# Fitting an antibody Fv to a Planctomycetia transcriptional regulator

The binder covers a mostly helical surface of its target, a transcriptional regulator from Planctomycetia, where hydrophobic side chains lie among charged and polar ones. All structures and binding effects described here come from computation, not measurement.

Target sequence: MALTREFIETIKDRADKSPAFRIGLLQEAATAFVTGEPELGRILLRDFVKCTIGFEKLANELGAKSPSVKRMLSAKGNPSSNNLAAIIDILQKQEGVTLDVVTQGKPKPKRSLEKV

Starting binder: VH: QVQLVQSGAEVQKPGASVKVSCKASGYPRNLYEVNWVRQATGQGLEWMGWMLMFVPETGYAQKFQGRVTLTRNTSISTAYMELTSLRSEDTAVYYCATPPLFPDLVPNPFEYWGQGTLVTVSS VL: DIQLTQSPSSLSASVGDSVTITCRASQGISSYLAWYQQRPGKVPEVLIYAASTLQSGVPSRFSGSGSGTDFTLTISSLQPEDVATYYCQKYGGDVRTFGQGTRLEIK

Predicted starting complex, target first:
């Protein structure tokens, strides 16, 4: 299914209204990389960039060309670790936050509640 | 495959509250939205509100503003709908329904539905 | 909130007939409209989304058309199993809305 102008406007409208949505999306993207789901991570970063600073500004910050950055964050992209780290650093600074990694244990299953 | 399992039927008196749960499986990383829809016997579908799972954002239908509260516990992939100040006309089957958000966070129809939870309000 | 009005509220038709249900939005919703079938005693199921895209596994006798404010669900060659209530629904954005439903019966 191809993206439409209305799809992009819908995501941007949510992002414009909600810092929590933007920061949450950035957090989920970072989490996807550290949990071994880099395709999901790149797609979420791409959507974040589309809805915030845009690829032209991001590329300028990286010292790269906009088509290269778009390709890096495509489903089949393969950015270097240096480029990926620089992208995430720029994006968290744009939001005025610092991403911090914490560990958590496995969620406890509630076996006694499985019967309805 | 996505499954939604709701809590069991409830009987309540007028003026009380009810809290219905909806547990989802088959979605990655809480990247979904839970919608609540109710249906009185022989009546149409009535949308109540939505809640995102990965961030604490909600939207409510105007009719339910002030009486419905949507909450979540992401560690067990469970959404909750609480309806307060119950009246006899709140007797209905309450559904949770999820459009997928992934990939690309595209708006989608309500593809997956819970089995429904009957809430009966009687004196 | 956006209102969706379905017409007719109910209809009765014979097996093999072609039937049409309309849905009118109180303001433009582009193509963010879905059609649901709810058979008696069952949960609703998606038939059509994005105004005209057939959901996987749905028979091709169901079709949808329209954009903006006026939408149509067509069932060609009606079958006995099509006895149900049909709902249109605006999805996406901040507010989601169902039409009031159209009850379809077979003569």
């Amino acid at each position: 299914m191809a993206l439409t102008r209305e799809f992009i406007e819908t995501i941007k409208d949510r992002a414009d209204k909600s810092p929590a949505f933007r920061i949450g999306l950035l957090q989920e993207a970072a989490t996807a990389f550290v949990t071994g789901e880099p395709e999901l991570g790149r797609i979420l970063l791409r959507d974040f960039v589309k809805c915030t600073i845009g690829f032209e500004k991001l590329a300028n910050e990286l010292g790269a060309k906009s088509p290269s950055v778009k390709r890096m964050l495509s489903a089949k992209g393969n950015p270097s670790s240096n480029n990926l780290a620089a992208i995430i650093d720029i994006l968290q600074k744009q939001e005025g936050v610092t991403l911090d990694v914490v560990t958590q244990g496995k969620p406890k299953p509630k076996r006694s509640l499985e019967k309805v | 495959q996505v499954q939604l399992v709701q809590s069991g039927a409830e009987v309540q008196k007028p003026g009380a509250s009810v809290k219905v749960s909806c547990k989802a499986s088959g979605y990655p990383r809480n990247l979904y939205e839970v919608n609540w829809v109710r249906q009185a016997t022989g009546q149409g579908l009535e949308w109540m509100g939505w809640m995102l799972m990965f961030v604490p954002e909600t939207g409510y239908a105007q009719k339910f503003q002030g009486r419905v509260t949507l909450t979540r516990n992401t560690s067990i992939s469970t959404a909750y709908m609480e309806l307060t100040s119950l009246r006899s006309e709140d007797t209905a089957v309450y559904y949770c329904a999820t459009p997928p958000l992934f990939p690309d966070l595209v708006p989608n129809p309500f593809e997956y539905w819970g089995q429904g939870t009957l809430v009966t309000v009687s004196s | 909130d956006i209102q969706l009005t379905q017409s007719p509220s109910s209809l009765s038709a014979s097996v093999g007939d072609s039937v049409t249900i309309t849905c009118r939005a109180s303001q433009g919703i582009s193509s963010y409209l879905a059609w649901y079938q709810q058979r008696p005693g069952k949960v609703p199921e998606v038939l059509i989304y994005a105004a005209s895209t057939l959901q996987s596994g749905v028979p091709s006798r169901f079709s949808g058309s329209g954009s903006g404010t006026d939408f149509t669900l067509t069932i060609s060659s009606l079958q006995p199993e099509d006895v149900a209530t049909y709902y249109c629904q605006k999805y996406g954005g901040d507010v989601r809305t169902f039409g009031q439903g159209t009850r379809l019966e077979i003569k």

Binder residues carry H: (heavy chain) or L: (light chain), and unprefixed residues belong to the target. Numbering is sequential along each chain. Each design modifies the incumbent, the best binder so far.

## Design 1

Would H:L31N be a gain or a loss for binding?

Result: A predicted loss, so the change is dropped. In CDR-H1, H:L31 rests against E28 and L40, while the asparagine variant cannot be placed reliably. A polar amide probably substitutes poorly for leucine beside the hydrophobic L40.

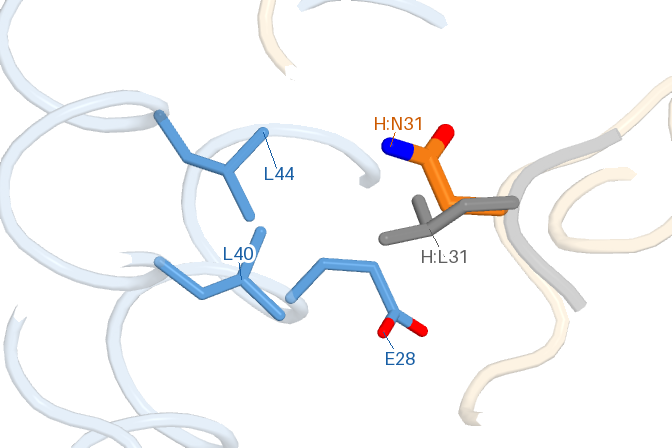
H:L31N overlaid on the earlier pose, with the old side chain gray, the new one orange, and target residues E28, L40 and L44 blue. Each close-up shows one of several predicted models, with close polar atoms joined by dashes; the text follows the consensus of the predictions, so the two can differ.

## Design 2

Do H:F54L and H:L105T together make a weaker binder?

Result: Yes, it is predicted to be weaker, and neither change stays. The H:F54 ring in CDR-H2 lies across F21, G24, L25 and E28, and H:L105 in CDR-H3 meets I11. The new contacts are uncertain. Both replacements offer less hydrophobic surface, so either could be responsible.

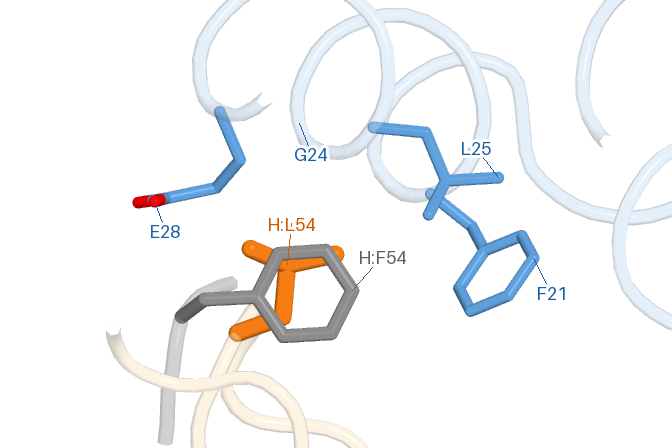
H:F54L with target residues F21, G24, L25 and E28.

## Design 3

What is the binding outcome of H:L105K?

Result: Impaired binding is predicted, and leucine stays. No dependable pose emerges for the variant. Lysine would bring a charge to where leucine touches I11, which plausibly costs hydration without giving equivalent packing.

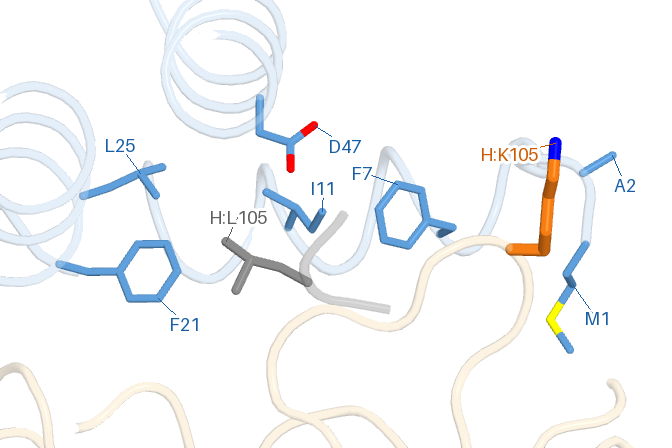
H:L105K overlaid on the earlier pose, with target residues including F7, I11 and D47.

## Design 4

How do H:R29Y and H:D104Y affect the bound state?

Result: The modelled bound state is destabilised, so both are discarded. H:R29 contacts T31, hydrogen-bonds to T35 and forms a salt bridge with E37. H:D104 pairs with R46, although it also sits near the like-charged D47. Neutral tyrosines cannot preserve these salt bridges, but their placement is unresolved and their effects cannot be separated.

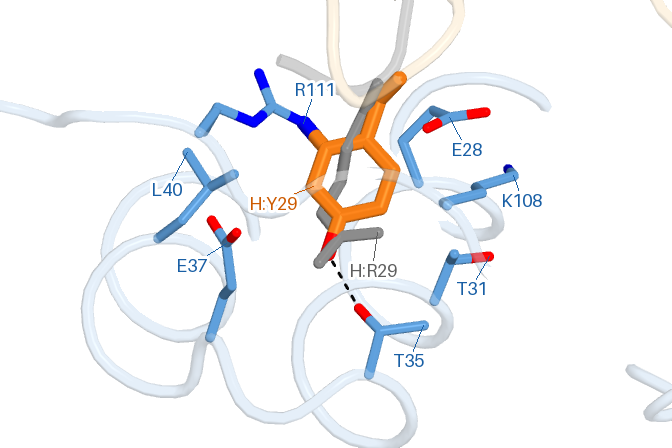
H:R29Y with target residues including T31, T35 and E37.

## Design 5

Which binds more strongly, the incumbent or a variant with H:V106L and L:S31K?

Result: The incumbent is expected to, and it remains. H:V106 sits against F7, whereas L:S31 in CDR-L1 has no lasting target contact. A longer leucine might crowd F7, but the variant's geometry is uncertain and the added lysine could also matter.

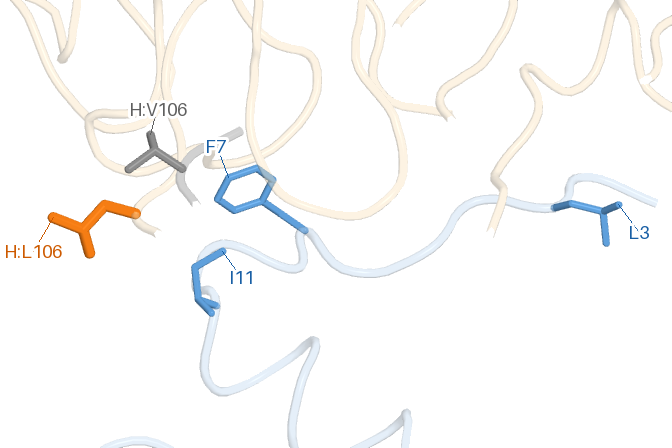
H:V106L with target residues L3, F7 and I11.

## Design 6

Would combining H:L31H with H:D104Y be a gain or a loss?

Result: A computed loss, and neither is kept. The pair replaces the leucine beside E28 and L40 and the aspartate paired with R46, leaving no trustworthy pose. H:D104Y has now appeared in two weaker designs, but never alone, so its own effect is unknown.

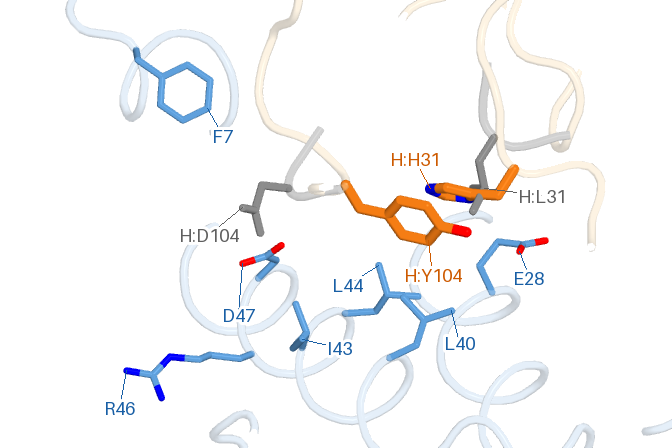
H:D104Y and H:L31H with target residues including E28, L40, R46 and D47.

## Design 7

Is the binder weaker with H:F54V and H:E57M?

Result: Yes, the prediction is weaker binding, so the incumbent stands. Valine is probably too short to cover the stretch from F21 to E28 as phenylalanine does, and methionine is a poor substitute in glutamate's hydrogen bond to S18. Either could explain the outcome, and the new arrangement is unclear.

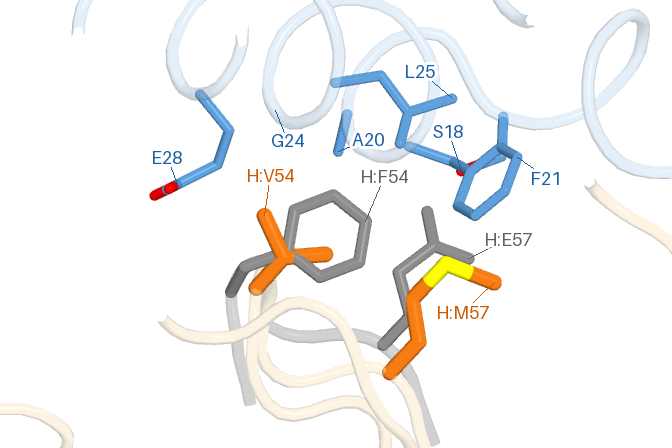
H:F54V and H:E57M with target residues including S18, F21, L25 and E28.

## Design 8

How would you characterise binding after H:R29S?

Result: Predicted binding is about unchanged, and the incumbent is retained. Serine gives up arginine's links to T31, T35 and E37 and only grazes E28 and L40. The binder shifts: H:L52 meets R14 and H:F102 meets I43, while H:L31 leaves L40. The new packing may offset the lost salt bridge.

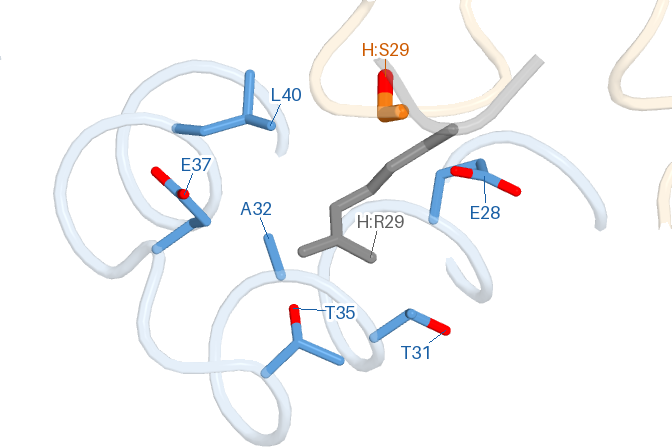
H:R29S with target residues including E28, T35, E37 and L40.

## Design 9

What does H:R29P do to the bound state?

Result: It is predicted to destabilise it, and is set aside. The variant's pose is unresolved. Since serine is tolerated here, losing arginine's contacts seems an insufficient explanation. Proline restricts the backbone and lacks an amide hydrogen, so it may distort CDR-H1.

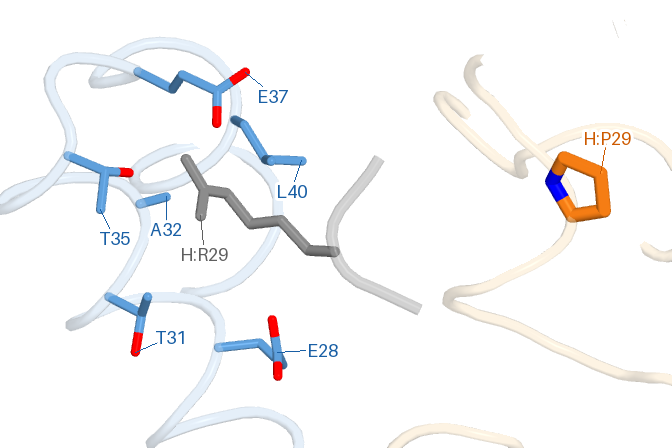
H:R29P overlaid on the earlier pose, with target residues including T31, T35 and E37.

## Design 10

How does a variant with H:T58S and H:P99Q rank against the incumbent?

Result: The variant is predicted to bind far more strongly and becomes the incumbent. Neither position holds a steady target contact before or after. Elsewhere, H:W50 now lies against R14, H:F102 meets D47, and the H:D104 backbone hydrogen-bonds to D47. H:L31 loses L40, and H:V106 loses F7. Removing proline may let CDR-H3 settle differently, but neither change is tested alone.

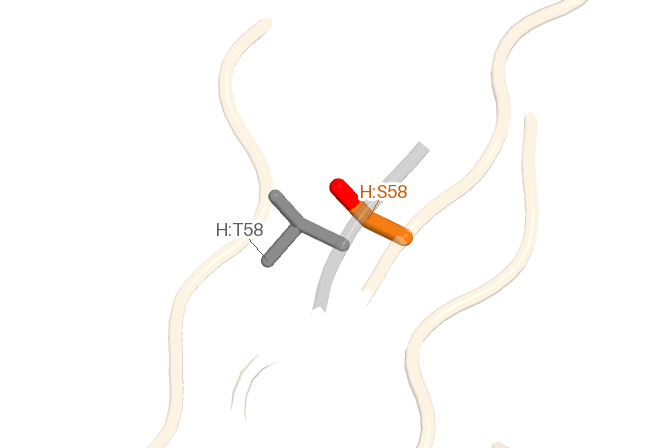
H:T58S, with no target residue close enough to draw.

## Design 11

Would H:V55L with L:Y32F be a gain or a loss?

Result: A large predicted loss, so the pair is rejected. H:V55 touches F21, while L:Y32 rests on target residue L3 and hydrogen-bonds to the F7 backbone. Phenylalanine lacks tyrosine's hydroxyl, and leucine adds bulk beside F21. With the variant's placement uncertain, this comparison cannot assign the cost to either.

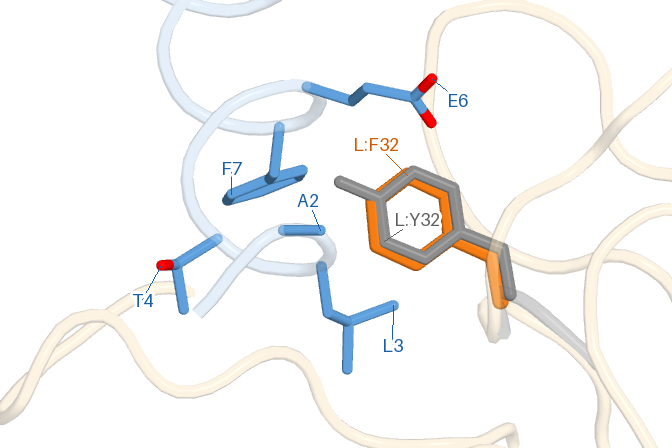
L:Y32F overlaid on the earlier pose, with target residues including L3, E6 and F7.

## Design 12

What binding outcome follows from H:F110G?

Result: Improved binding is predicted, and the change is carried forward. Neither residue at this CDR-H3 position steadily touches the target, yet the pose moves. H:Q99 and H:P103 gain contact with F7, while H:L31 and H:F54 leave E28 and H:W50 leaves R14. Exchanging a bulky ring for flexible glycine may give the loop room to rearrange around F7.

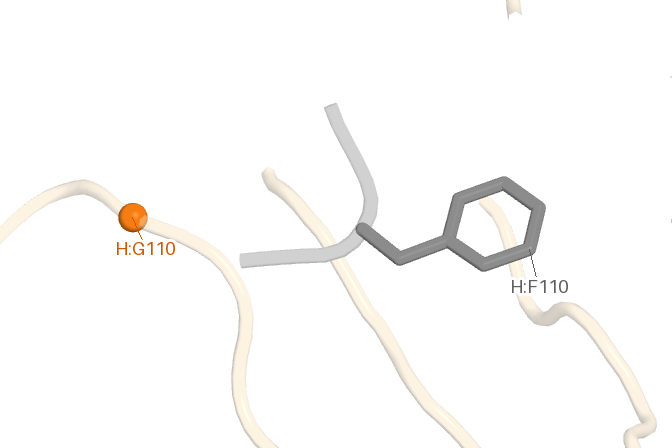
H:F110G with the old binder overlaid on the new pose and no target residue near enough to draw.

## Design 13

How would you characterise the impact of H:L101T on the bound state?

Result: The computed bound state is greatly destabilised, so leucine stays. In the incumbent, H:L101 nestles against F7 and I11. Threonine instead meets F21 in a shifted pose. A shorter, partly polar side chain probably fills this hydrophobic region less well.

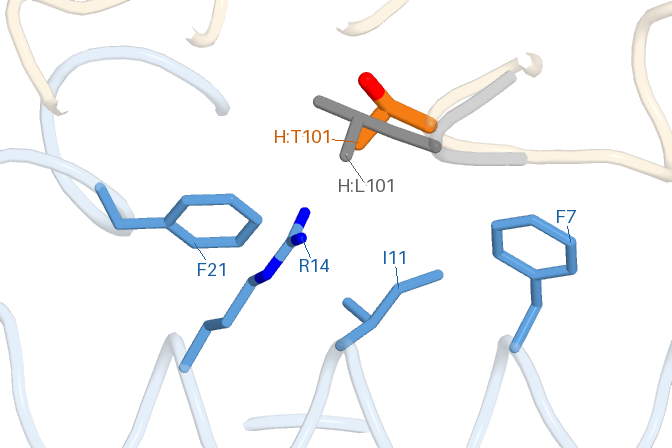
H:L101T with target residues F7, I11, R14 and F21.

## Design 14

Which binds more strongly, the incumbent or a variant with H:V55L alone?

Result: The variant appears stronger in the prediction and is adopted. Leucine keeps valine's contact with F21, while H:F54 regains E28, H:L101 reaches F21 and H:F102 reaches C51. The extra length may improve the surrounding fit. This casts suspicion on L:Y32F in Design 11, although H:F110G has since altered the background.

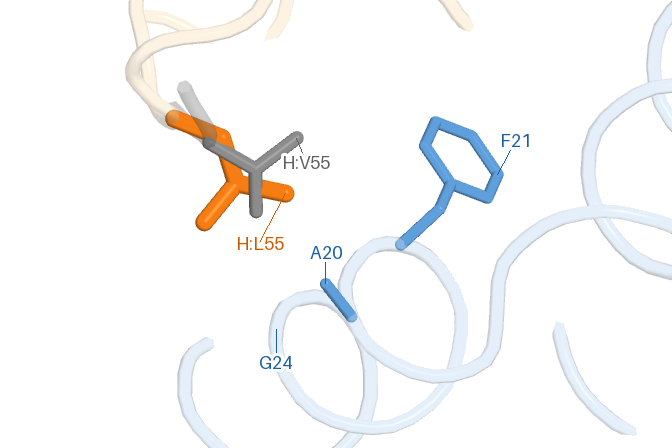
H:V55L with target residues A20, F21 and G24.

## What this target wants from a binder

Design 14 is the best overall. It carries H:V55L, H:T58S, H:P99Q and H:F110G, and its predicted binding is far better than that of the starting design.

Final binder: VH: QVQLVQSGAEVQKPGASVKVSCKASGYPRNLYEVNWVRQATGQGLEWMGWMLMFLPESGYAQKFQGRVTLTRNTSISTAYMELTSLRSEDTAVYYCATQPLFPDLVPNPGEYWGQGTLVTVSS VL: DIQLTQSPSSLSASVGDSVTITCRASQGISSYLAWYQQRPGKVPEVLIYAASTLQSGVPSRFSGSGSGTDFTLTISSLQPEDVATYYCQKYGGDVRTFGQGTRLEIK

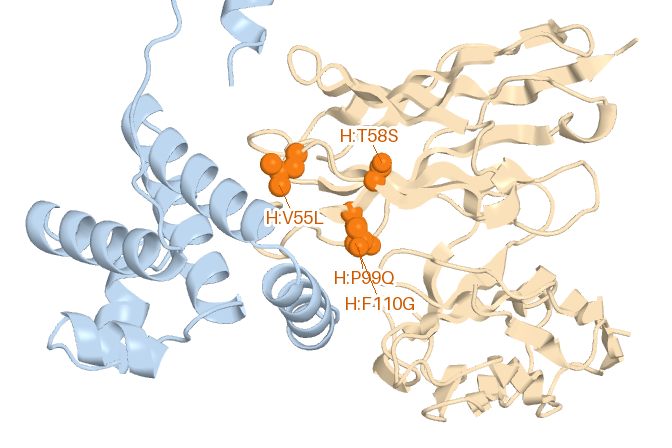
The final complex, with the target pale blue, the binder pale orange and side chains that differ from the start as orange spheres.

The predictions favour a hydrophobic centre. H:L52, H:F54, H:L55 and H:L101 gather around F21, with leucine preferred to valine at H:55 and strongly preferred to threonine at H:101. The H:F102 ring contacts I8, I11, L25, D47 and C51, while H:Q99 and H:P103 cover F7.

Polar contacts complete the modelled interface. H:E33 pairs with R14, H:E57 hydrogen-bonds to S18, and L:Y49 bonds to the target backbone at A2 and L3. H:R29 forms salt bridges with E28 and E37, although serine does about as well in the starting background.

The predictions disfavour asparagine at H:31, lysine at H:105 and proline at H:29. Shrinking H:F54, introducing H:D104Y and removing the L:Y32 hydroxyl also look risky, though that evidence comes only from paired changes. They favour H:F110G and the combination of H:T58S with H:P99Q, which suggests that positions with no initial target contact can help the loops fit this surface.